# Two Helices on a Mixed Surface: Binder Design Against a Phage Tail Assembly Protein

The target here is a phage tail assembly protein from Pseudomonadota, or perhaps one domain of it. The surface in question poses a mixed problem. Leucines, alanines and a valine offer greasy ground, but much of it is shallow because the side chains are small. Around them sit charged residues of both signs, along with backbone groups that can still take part in hydrogen bonds. A binder has to cover the greasy part and answer the charges.

Everything below, structures and outcomes alike, was computed by a prediction model; nothing has been tested at the bench.

Target sequence: MSKQATAEVELDSPIKRDGGDVTTLTLRKPMSGELRGLSLADLLNLEVDAITRVLPRISTPVLTEQEARNMDPADLVACGGEISSFLLPKRLKG

Starting binder sequence: SEEESEEDEEELIQEILLLRKLIRNIAKKIKRVSKMEGSERRDKAIEKLMEIREKYIEILEALQ

A model of the two together, with the target as the first chain:
């Protein structure tokens, strides 16, 4: 049985939806398929375009691209921090 | 363990260089954002960037 690494991000600015606001995102470690077309260096450097493109691929609930692009900057950076933690070389992770 | 120590040393050097570059780049982002018009959202973004930069620094210090 394999377990997939995940991280939770509590949103300072909930994402509005018809069924109720999204207040927490669960992010899973991106695998090679989810990184297709994205630069690892850009994600580790917290580049906004890279974070907004990977989030719809790894978030629960699944975000739209528009939702990711419209996220509060602090929440976006928090997501980027968790993503970078997944992607750092093994020696560099705690 | 005592895996091929020369390869491990080179890998460690590259990891240290990567972390230093990431820390420097985050510091530049913080400086750029700090020059923008002040707002609660700007301040929160700076706080998160500082937290991530501190995390990278702690990892770097553990390698040295």
């Amino acid at each position: 049985m394999s377990k997939q690494a995940t991280a939770e991000v509590e949103l300072d600015s909930p994402i509005k939806r018809d069924g109720g606001d999204v207040t927490t995102l669960t992010l899973r470690k991106p695998m090679s398929g989810e990184l297709r077309g994205l630069s690892l260096a850009d994600l580790l450097n917290l580049e906004v375009d890279a974070i907004t493109r990977v989030l719809p691929r790894i978030s629960t609930p699944v975000l739209t691209e528009q939702e990711a692009r419209n996220m509060d900057p602090a929440d976006l950076v928090a997501c980027g921090g968790e993503i970078s933690s997944f992607l750092l070389p093994k020696r560099l992770k705690g | 363990s005592e895996e091929e120590s020369e390869e491990d040393e080179e890998e460690l050097i590259q990891e240290i260089l990567l972390l230093r570059k990431l820390i420097r780049n985050i510091a530049k982002k913080i400086k750029r954002v700090s020059k923008m018009e002040g707002s609660e959202r700007r301040d929160k973004a700076i706080e998160k960037l500082m937290e991530i930069r501190e995390k990278y620094i702690e990892i770097l210090e553990a390698l040295q």

The binder is a 64-residue miniprotein that meets the target with two helices. In the starting model, the first helix placed E11 and E15 by the target's R91, L22 on L44 and N45, and K29 by N45, L46 and E47. The second set R41 against D72, A45 against P73, I52 against L46, V77 and G81, and Y56 near L44 and S84. Each trial below changed the running best, which at first was this design.

## E15Y + L63I

E15, on the first helix, touched the target's P89, R91 and L92 and formed a salt bridge with R91. L63, near the end of the second helix, rested on L92. The changes put an aromatic ring at 15 and a differently branched side chain at 63.

The pair was predicted to diminish binding, so the running best stayed as it was. The model could not place the variant reliably on the target, so its contacts explain little, and the two changes cannot be separated.

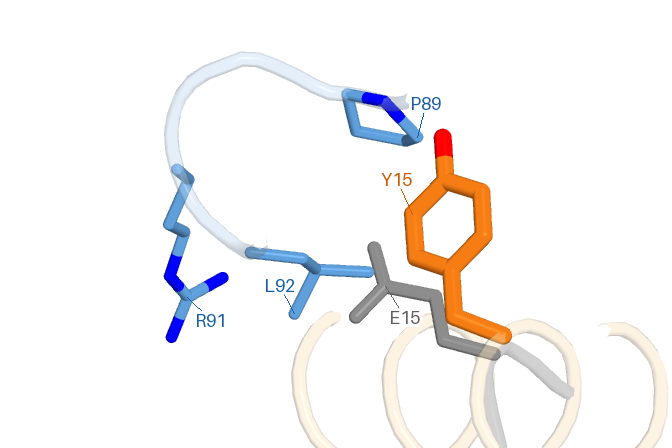
Close-up of E15Y with the old side chain in gray, the new one in orange and the target's P89, R91 and L92 in blue. These views use one predicted model apiece and draw its polar contacts as dashes; some don't hold up in repeat predictions, and the text doesn't count them.

## A45L

A45 sits on the second helix, where its small side chain met only the target's P73. Leucine is also nonpolar, but considerably larger.

Computed binding went up by a large margin, and A45L became part of the running best. L45 now touched P73, A74 and V77, while neighboring K48 lost its contact with V77. The likely reason is that the larger side chain covered more of the greasy surface.

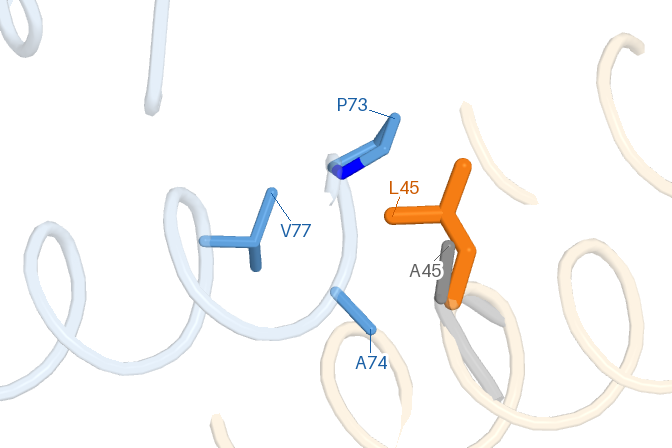
Close-up of A45L beside the target's P73, A74 and V77.

## L12N

L12, on the first helix, made only slight contact with the target's R91. Asparagine swaps a greasy side chain for a polar one of similar size.

Predicted binding was about the same, and the change was not kept. N12 also touched R91 only lightly, while E11 lost its salt bridge with R91 and L19 its contact with L92. Position 12 probably lay too near the edge for its own contact to matter much.

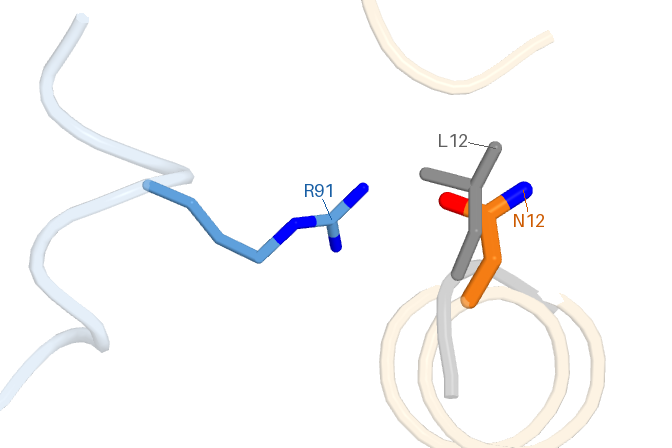
Close-up of L12N beside the target's R91.

## K29M

K29, toward the end of the first helix, hydrogen-bonded to the backbone of the target's N45 and formed a salt bridge with E47. Methionine is long too, but uncharged.

By the model, this variant was far less likely to bind, and K29 stayed. M29 lay against L46, and L18 gained contact with L44, but both of K29's polar links were gone, as was Y56's hydrogen bond to the backbone of L44. Losing the positive charge beside E47 was probably costly.

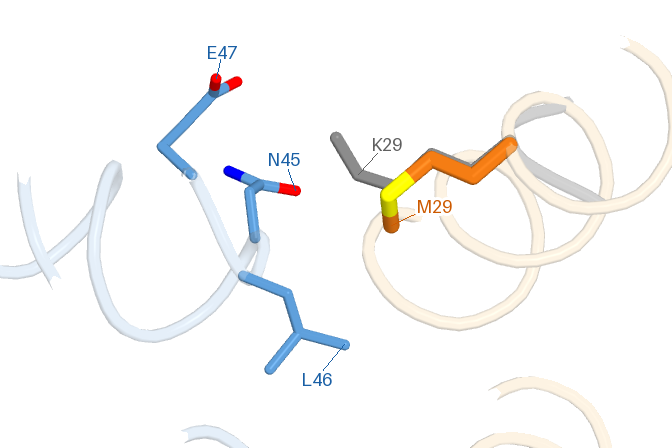
Close-up of K29M beside the target's N45, L46 and E47.

## I52M

I52, in the middle of the second helix, filled a spot between the target's L46, V77 and G81. Methionine is similarly greasy, but longer and more flexible.

Computed binding went down plainly, and the running best kept I52. M52 still met L46 and G81 but lost V77. Nearby, K48 gained V77 and L45 lost A74. The compact, branched side chain probably suited this spot better than the flexible one.

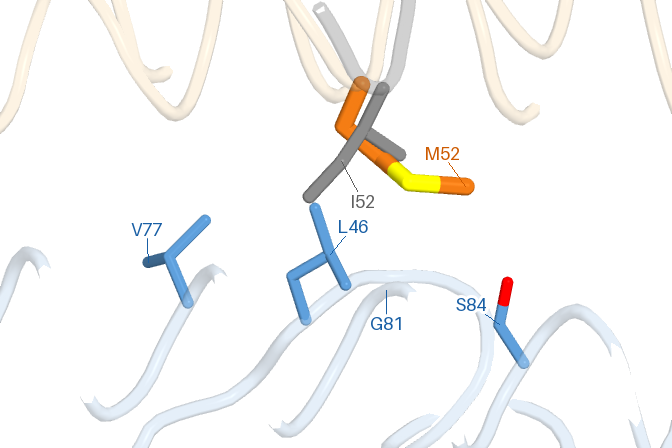
Close-up of I52M beside the target's L46, V77, G81 and S84.

## K44R

K44, early in the second helix, formed a salt bridge with the target's D12. Arginine keeps the positive charge at the end of a larger side chain.

The model saw essentially no difference, so K44 remained. R44 paired with D72 instead of D12, and K55 gained a hydrogen bond to S85. With acidic residues on both sides, one salt bridge may simply have replaced another.

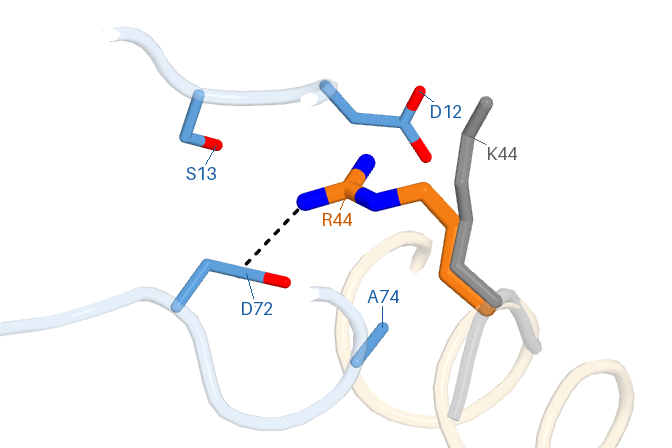
Close-up of K44R beside the target's D12, S13, D72 and A74.

## L22I + R41I

L22, on the first helix, covered the target's L44 and N45. R41, at the start of the second, formed a salt bridge with D72. Both became isoleucine, which alters a greasy side chain's shape at 22 and removes a charge at 41.

Together they were predicted to weaken binding, and neither was kept. I22 held L44 but not N45, and I41 touched P73 in place of D72. Several neighbors shifted, with Y56 losing its hydrogen bond to the backbone of L44. The lost charge pair with D72 may have contributed, though the two changes were not separated.

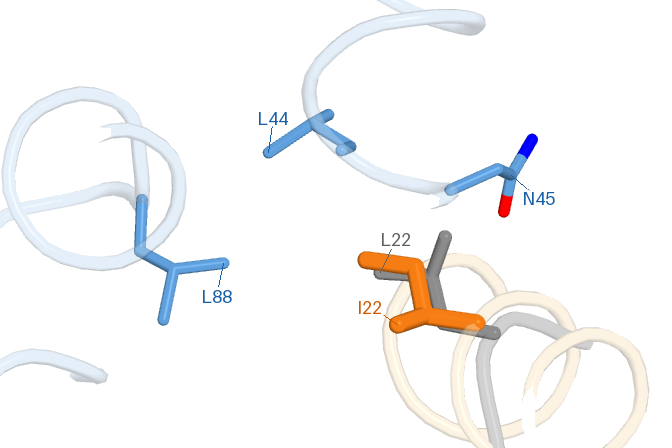
Close-up of L22I beside the target's L44, N45 and L88.

## D8N + E11D

Both residues lie early in the first helix. D8 touched the target's R91 only slightly, while E11 formed a salt bridge with it. One change removed a negative charge; the other kept the charge on a shorter side chain.

Predicted binding held level, and the running best did not change. D11 no longer made the salt bridge, N8 touched R91 as lightly as D8 had, and K55 gained a hydrogen bond to S85. E15 still paired with R91, which may be why the loss cost so little.

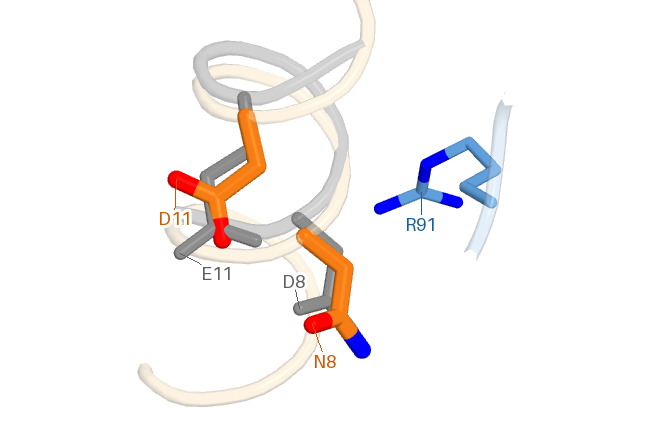
Close-up of D8N and E11D beside the target's R91.

## E15W + K29Y + L45Y + I52V

On the first helix, E15 held a salt bridge with the target's R91 and touched L92, and K29 served N45 and E47. On the second, L45 covered P73, A74 and V77, and I52 covered L46, V77 and G81. The changes brought in three aromatics and trimmed I52 to valine.

The combination was less likely to bind, by the model, and was dropped. W15 reached L44, L88, P89 and L92, and Y45 kept all three of the old contacts. But Y29 made only slight contact with V48, and V52 kept only L46. Losing K29's polar links is a plausible cause, in line with K29M, though nothing here isolates it.

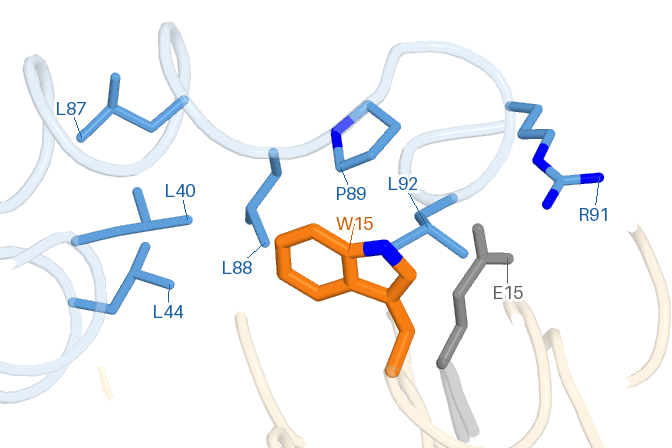
Close-up of E15W beside the target's L40, L44, L87, L88, P89, R91 and L92.

## L45S + K55I

L45 rested on the target's P73, A74 and V77. K55, further along the second helix, made slight contact with E82. Serine is small and polar; isoleucine is greasy and uncharged.

Computed binding fell sharply, and both original residues stayed. The model gave no dependable placement, so new contacts cannot be read. Serine's inability to cover that greasy patch probably hurt, but the share owed to K55I is unknown.

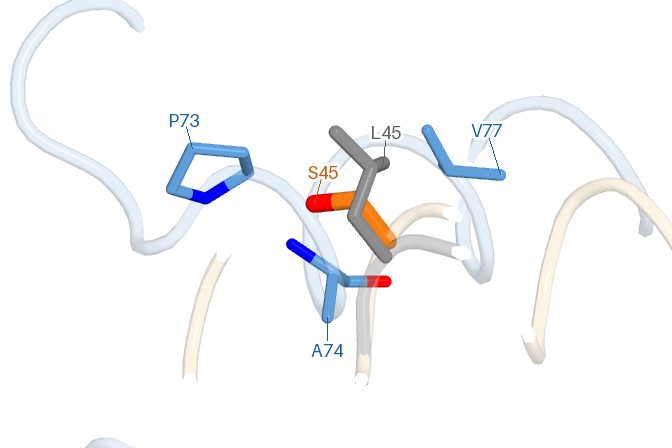
Close-up of L45S beside the target's P73, A74 and V77.

## K48R + L49Y

These neighbors sit on the second helix. K48 touched the target's A74 and A78, and L49 touched V77. Arginine keeps the positive charge, while tyrosine adds an aromatic ring with a polar tip.

The pair was predicted to boost binding, and both changes joined the running best. R48 formed a salt bridge with D12 and touched A74, V77 and A78. Y49 reached L46 as well as V77, and L12 gained contact with R91. The wider contact and added charge pairing probably helped, but the credit cannot be divided.

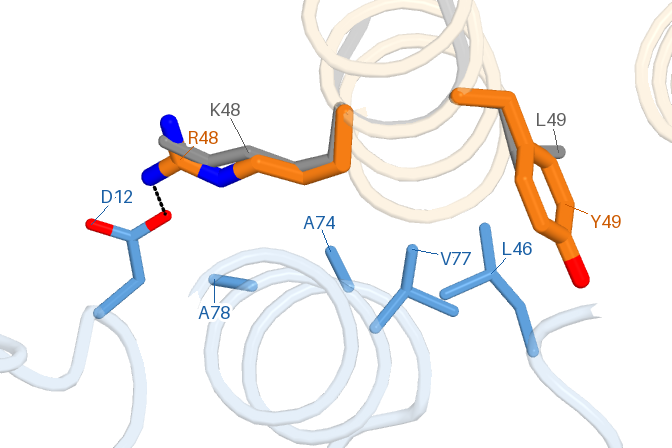
Close-up of K48R and L49Y beside the target's D12, L46, A74, V77 and A78.

## E9R + L12N

E9, early in the first helix, had no lasting contact with the target. L12 now rested against the target's R91. The changes reversed a charge at 9 and put a polar side chain at 12.

The computed outcome was a near tie, and the running best stood. R9 found no lasting contact either, and N12 met R91 only lightly. L19 lost L92 and L63 lost R91. As with L12N alone, these first-helix contacts seemed to carry little weight.

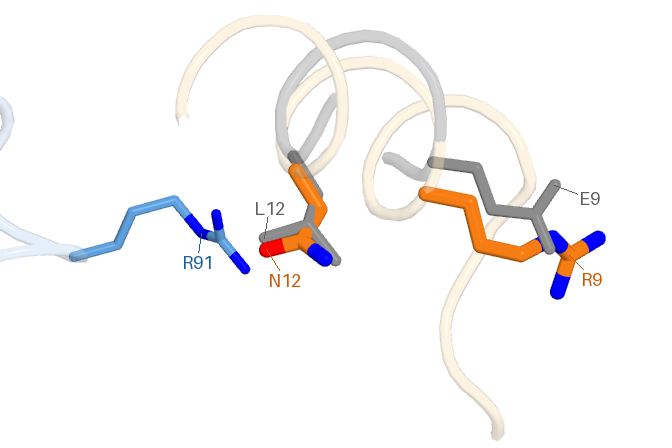
Close-up of E9R and L12N beside the target's R91.

## E15W + L22Q + L45W + R48K

E15 touched the target's P89, R91 and L92 and paired with R91; L22 covered L44 and N45. On the second helix, L45 covered P73, A74 and V77, and R48 paired with D12. The changes placed tryptophan at 15 and 45, a polar side chain at 22, and lysine back at 48.

Predicted binding dropped, and none of the four was adopted. W15 gathered L40, L44, L88, P89 and L92, and Q22 added a hydrogen bond to the backbone of N45. W45, however, kept only P73, and K48 lost D12. The bulky ring at 45 may have suited this shallow surface poorly, though the changes came together.

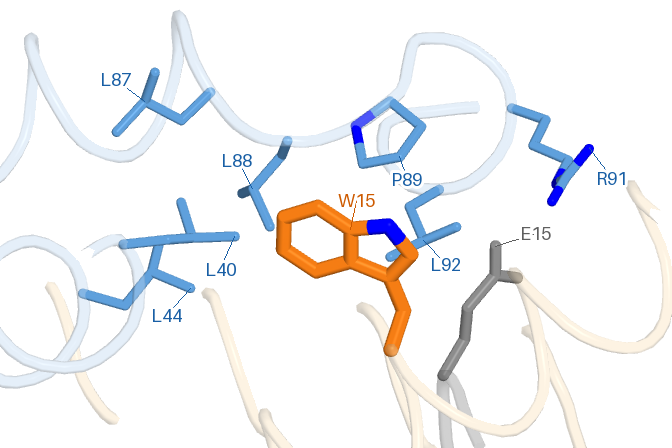
Close-up of E15W beside the target's L40, L44, L87, L88, P89, R91 and L92.

## E15L + I59M

E15 held its contacts with the target's P89, R91 and L92, including the salt bridge. I59, late in the second helix, rested on L92. One change replaced a charge with a greasy side chain; the other brought in a more flexible one.

The model rated the variant about even with the running best, which was left alone. L15 touched only P89, while M59 reached L88 and L92. Contacts from E11, L12 and L63 to R91 disappeared. New greasy contact may have offset the lost charge pairing.

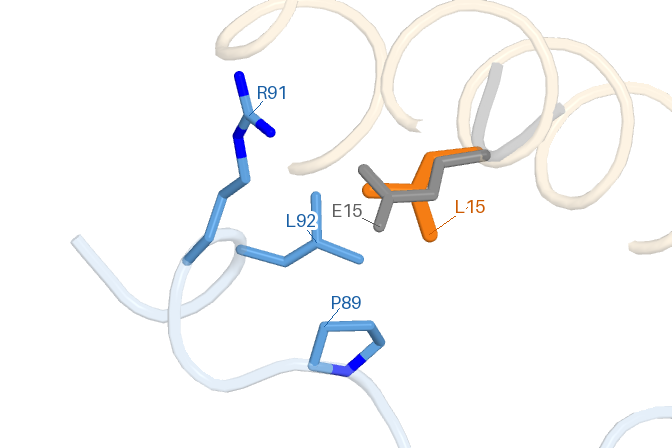
Close-up of E15L beside the target's P89, R91 and L92.

## L12F + K29P + K44T + Y56G

L12 touched the target's R91, K29 served N45 and E47, and K44 paired with D12. Y56, on the second helix, hydrogen-bonded to S84 and the backbone of L44 and touched L88. The changes put in a ring, a proline, a short polar side chain and a bare glycine.

This variant was far less likely to bind, by the model, and the running best was untouched. It had no trustworthy placement on the target. Proline tends to disrupt helices, so K29P is a likely contributor, but the four were never separated.

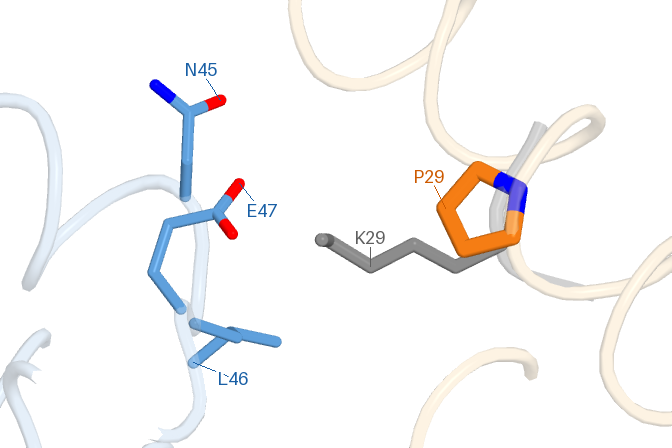
Close-up of K29P, with the variant laid onto the earlier design's pose, beside the target's N45, L46 and E47.

## L12G + L22R + Y49M + L63F

L12 touched the target's R91, and L22 covered L44 and N45. Y49 rested on L46 and V77, and L63 on R91 and L92. The changes removed a side chain at 12, brought a positive charge to 22, replaced a ring at 49 and added one at 63.

Computed binding went down heavily, and all four were discarded. Again the model settled on no reliable placement. A charge facing the greasy L44 probably did harm, though the other changes may have too.

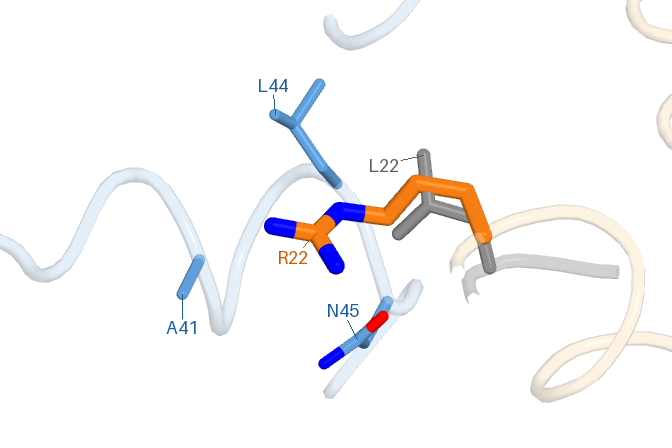
Close-up of L22R beside the target's A41, L44 and N45.

## L12N + E15L + K55M + I59M

L12 touched the target's R91; E15 met P89, R91 and L92 and paired with R91. On the second helix, K55 hydrogen-bonded to S85 and I59 rested on L92. Three of these changes had appeared in earlier trials; K55M, which swaps a charge for a greasy side chain, had not.

Predicted binding improved, and all four entered the running best. N12 now hydrogen-bonded to R91, L15 met P89, M55 touched S85, and M59 spanned L88, L92 and K93. L19 lost L92 and L63 lost R91. Since the familiar changes had been nearly neutral before, the gain may stem from K55M or from the combination; no trial settles which.

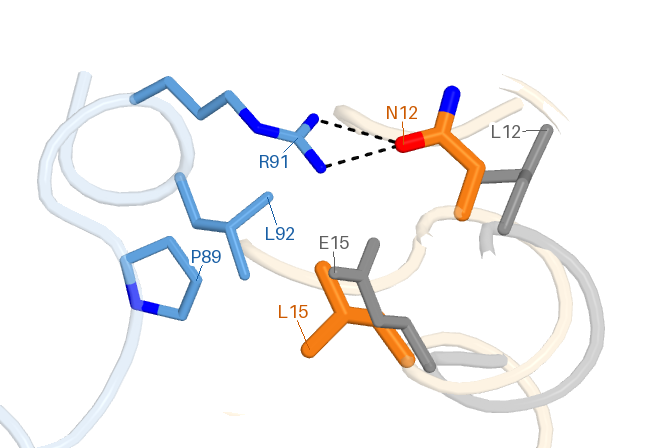
Close-up of L12N and E15L beside the target's P89, R91 and L92.

## L19Q + K29R + R48Q + M59L

L19, on the first helix, grazed the target's L88 and L92, and K29 served N45 and E47. R48 paired with D12 and touched A74, V77 and A78, and M59 covered L88, L92 and K93. The changes made 19 polar, kept the charge at 29, removed it at 48 and put leucine at 59.

The model predicted a large loss of binding, and the running best held. R29 kept K29's polar links and added contact with L46. Q48 kept its greasy contacts but lost D12, L59 lost K93, and M55 lost S85. The missing salt bridge may have contributed, but these contacts don't fully explain so large a drop.

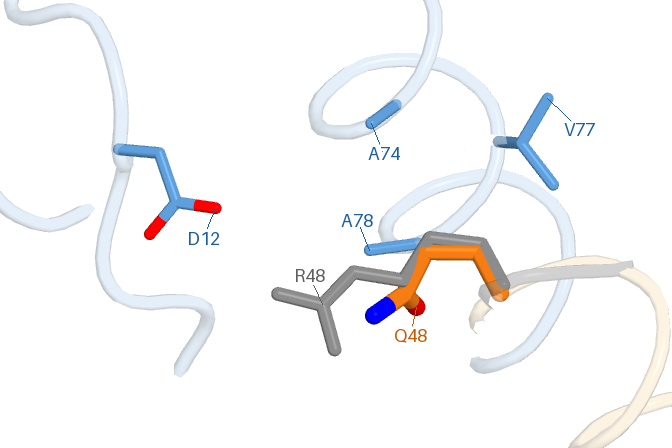
Close-up of R48Q beside the target's D12, A74, V77 and A78.

## The overall best

The best design was the one from L12N + E15L + K55M + I59M, which also carries A45L, K48R and L49Y. Its computed binding was far better than the starting binder's, and the model placed it on the target with confidence.

Final binder sequence: SEEESEEDEEENIQLILLLRKLIRNIAKKIKRVSKMEGSERRDKLIERYMEIREMYIEMLEALQ

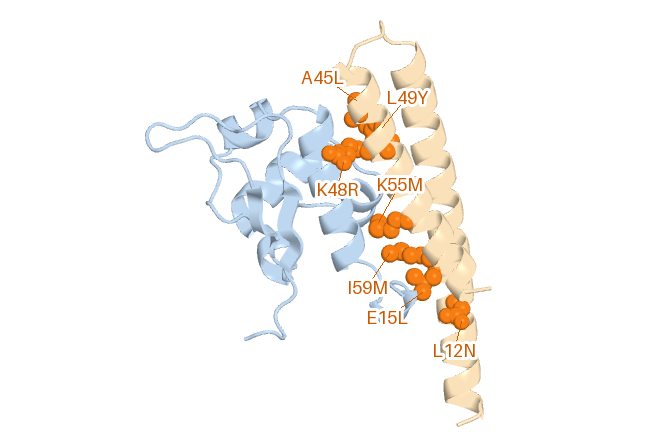
The whole final complex, with the target in pale blue, the binder in pale orange and the side chains that differ from the start as orange spheres.

## What this target wants from a binder

The predictions favor a greasy center on the second helix. Position 45 wants a leucine to cover the target's P73, A74 and V77: alanine was clearly worse, and serine, tyrosine and tryptophan appeared only in losing combinations. Position 52 favors isoleucine, since methionine alone lowered predicted binding. Tyrosine at 49 came with a gain, though only alongside K48R.

Around that center, positive charges should face the target's acids. Lysine at 29 is the best supported, because methionine alone was much worse. Arginine also kept the contacts there, but in a combination that fared badly. Position 44 accepted lysine or arginine, near D12 and D72. Arginine at 48 and at 41 looks useful for the same reason, with less certainty.

On the first helix, leucine at 22 is the safest choice against L44 and N45; isoleucine, glutamine and arginine all appeared in losing groups. The end near R91 is more forgiving. Asparagine at 12 was tolerated, and so was leucine at 15 in place of glutamate, while aromatics at 15 appeared only in losing combinations. Late in the second helix, methionine at 55 and 59 belongs to the best design, but neither has been shown to help by itself. Keeping Y56 also seems wise, given its hydrogen bonds to S84 and the backbone of L44.

What to avoid, then, is giving up the charge at 29, shrinking the side chain at 45, or placing a charge at 22. Proline within the first helix is a poor bet too. Where changes were tried only together, these remain leads to be tested one at a time.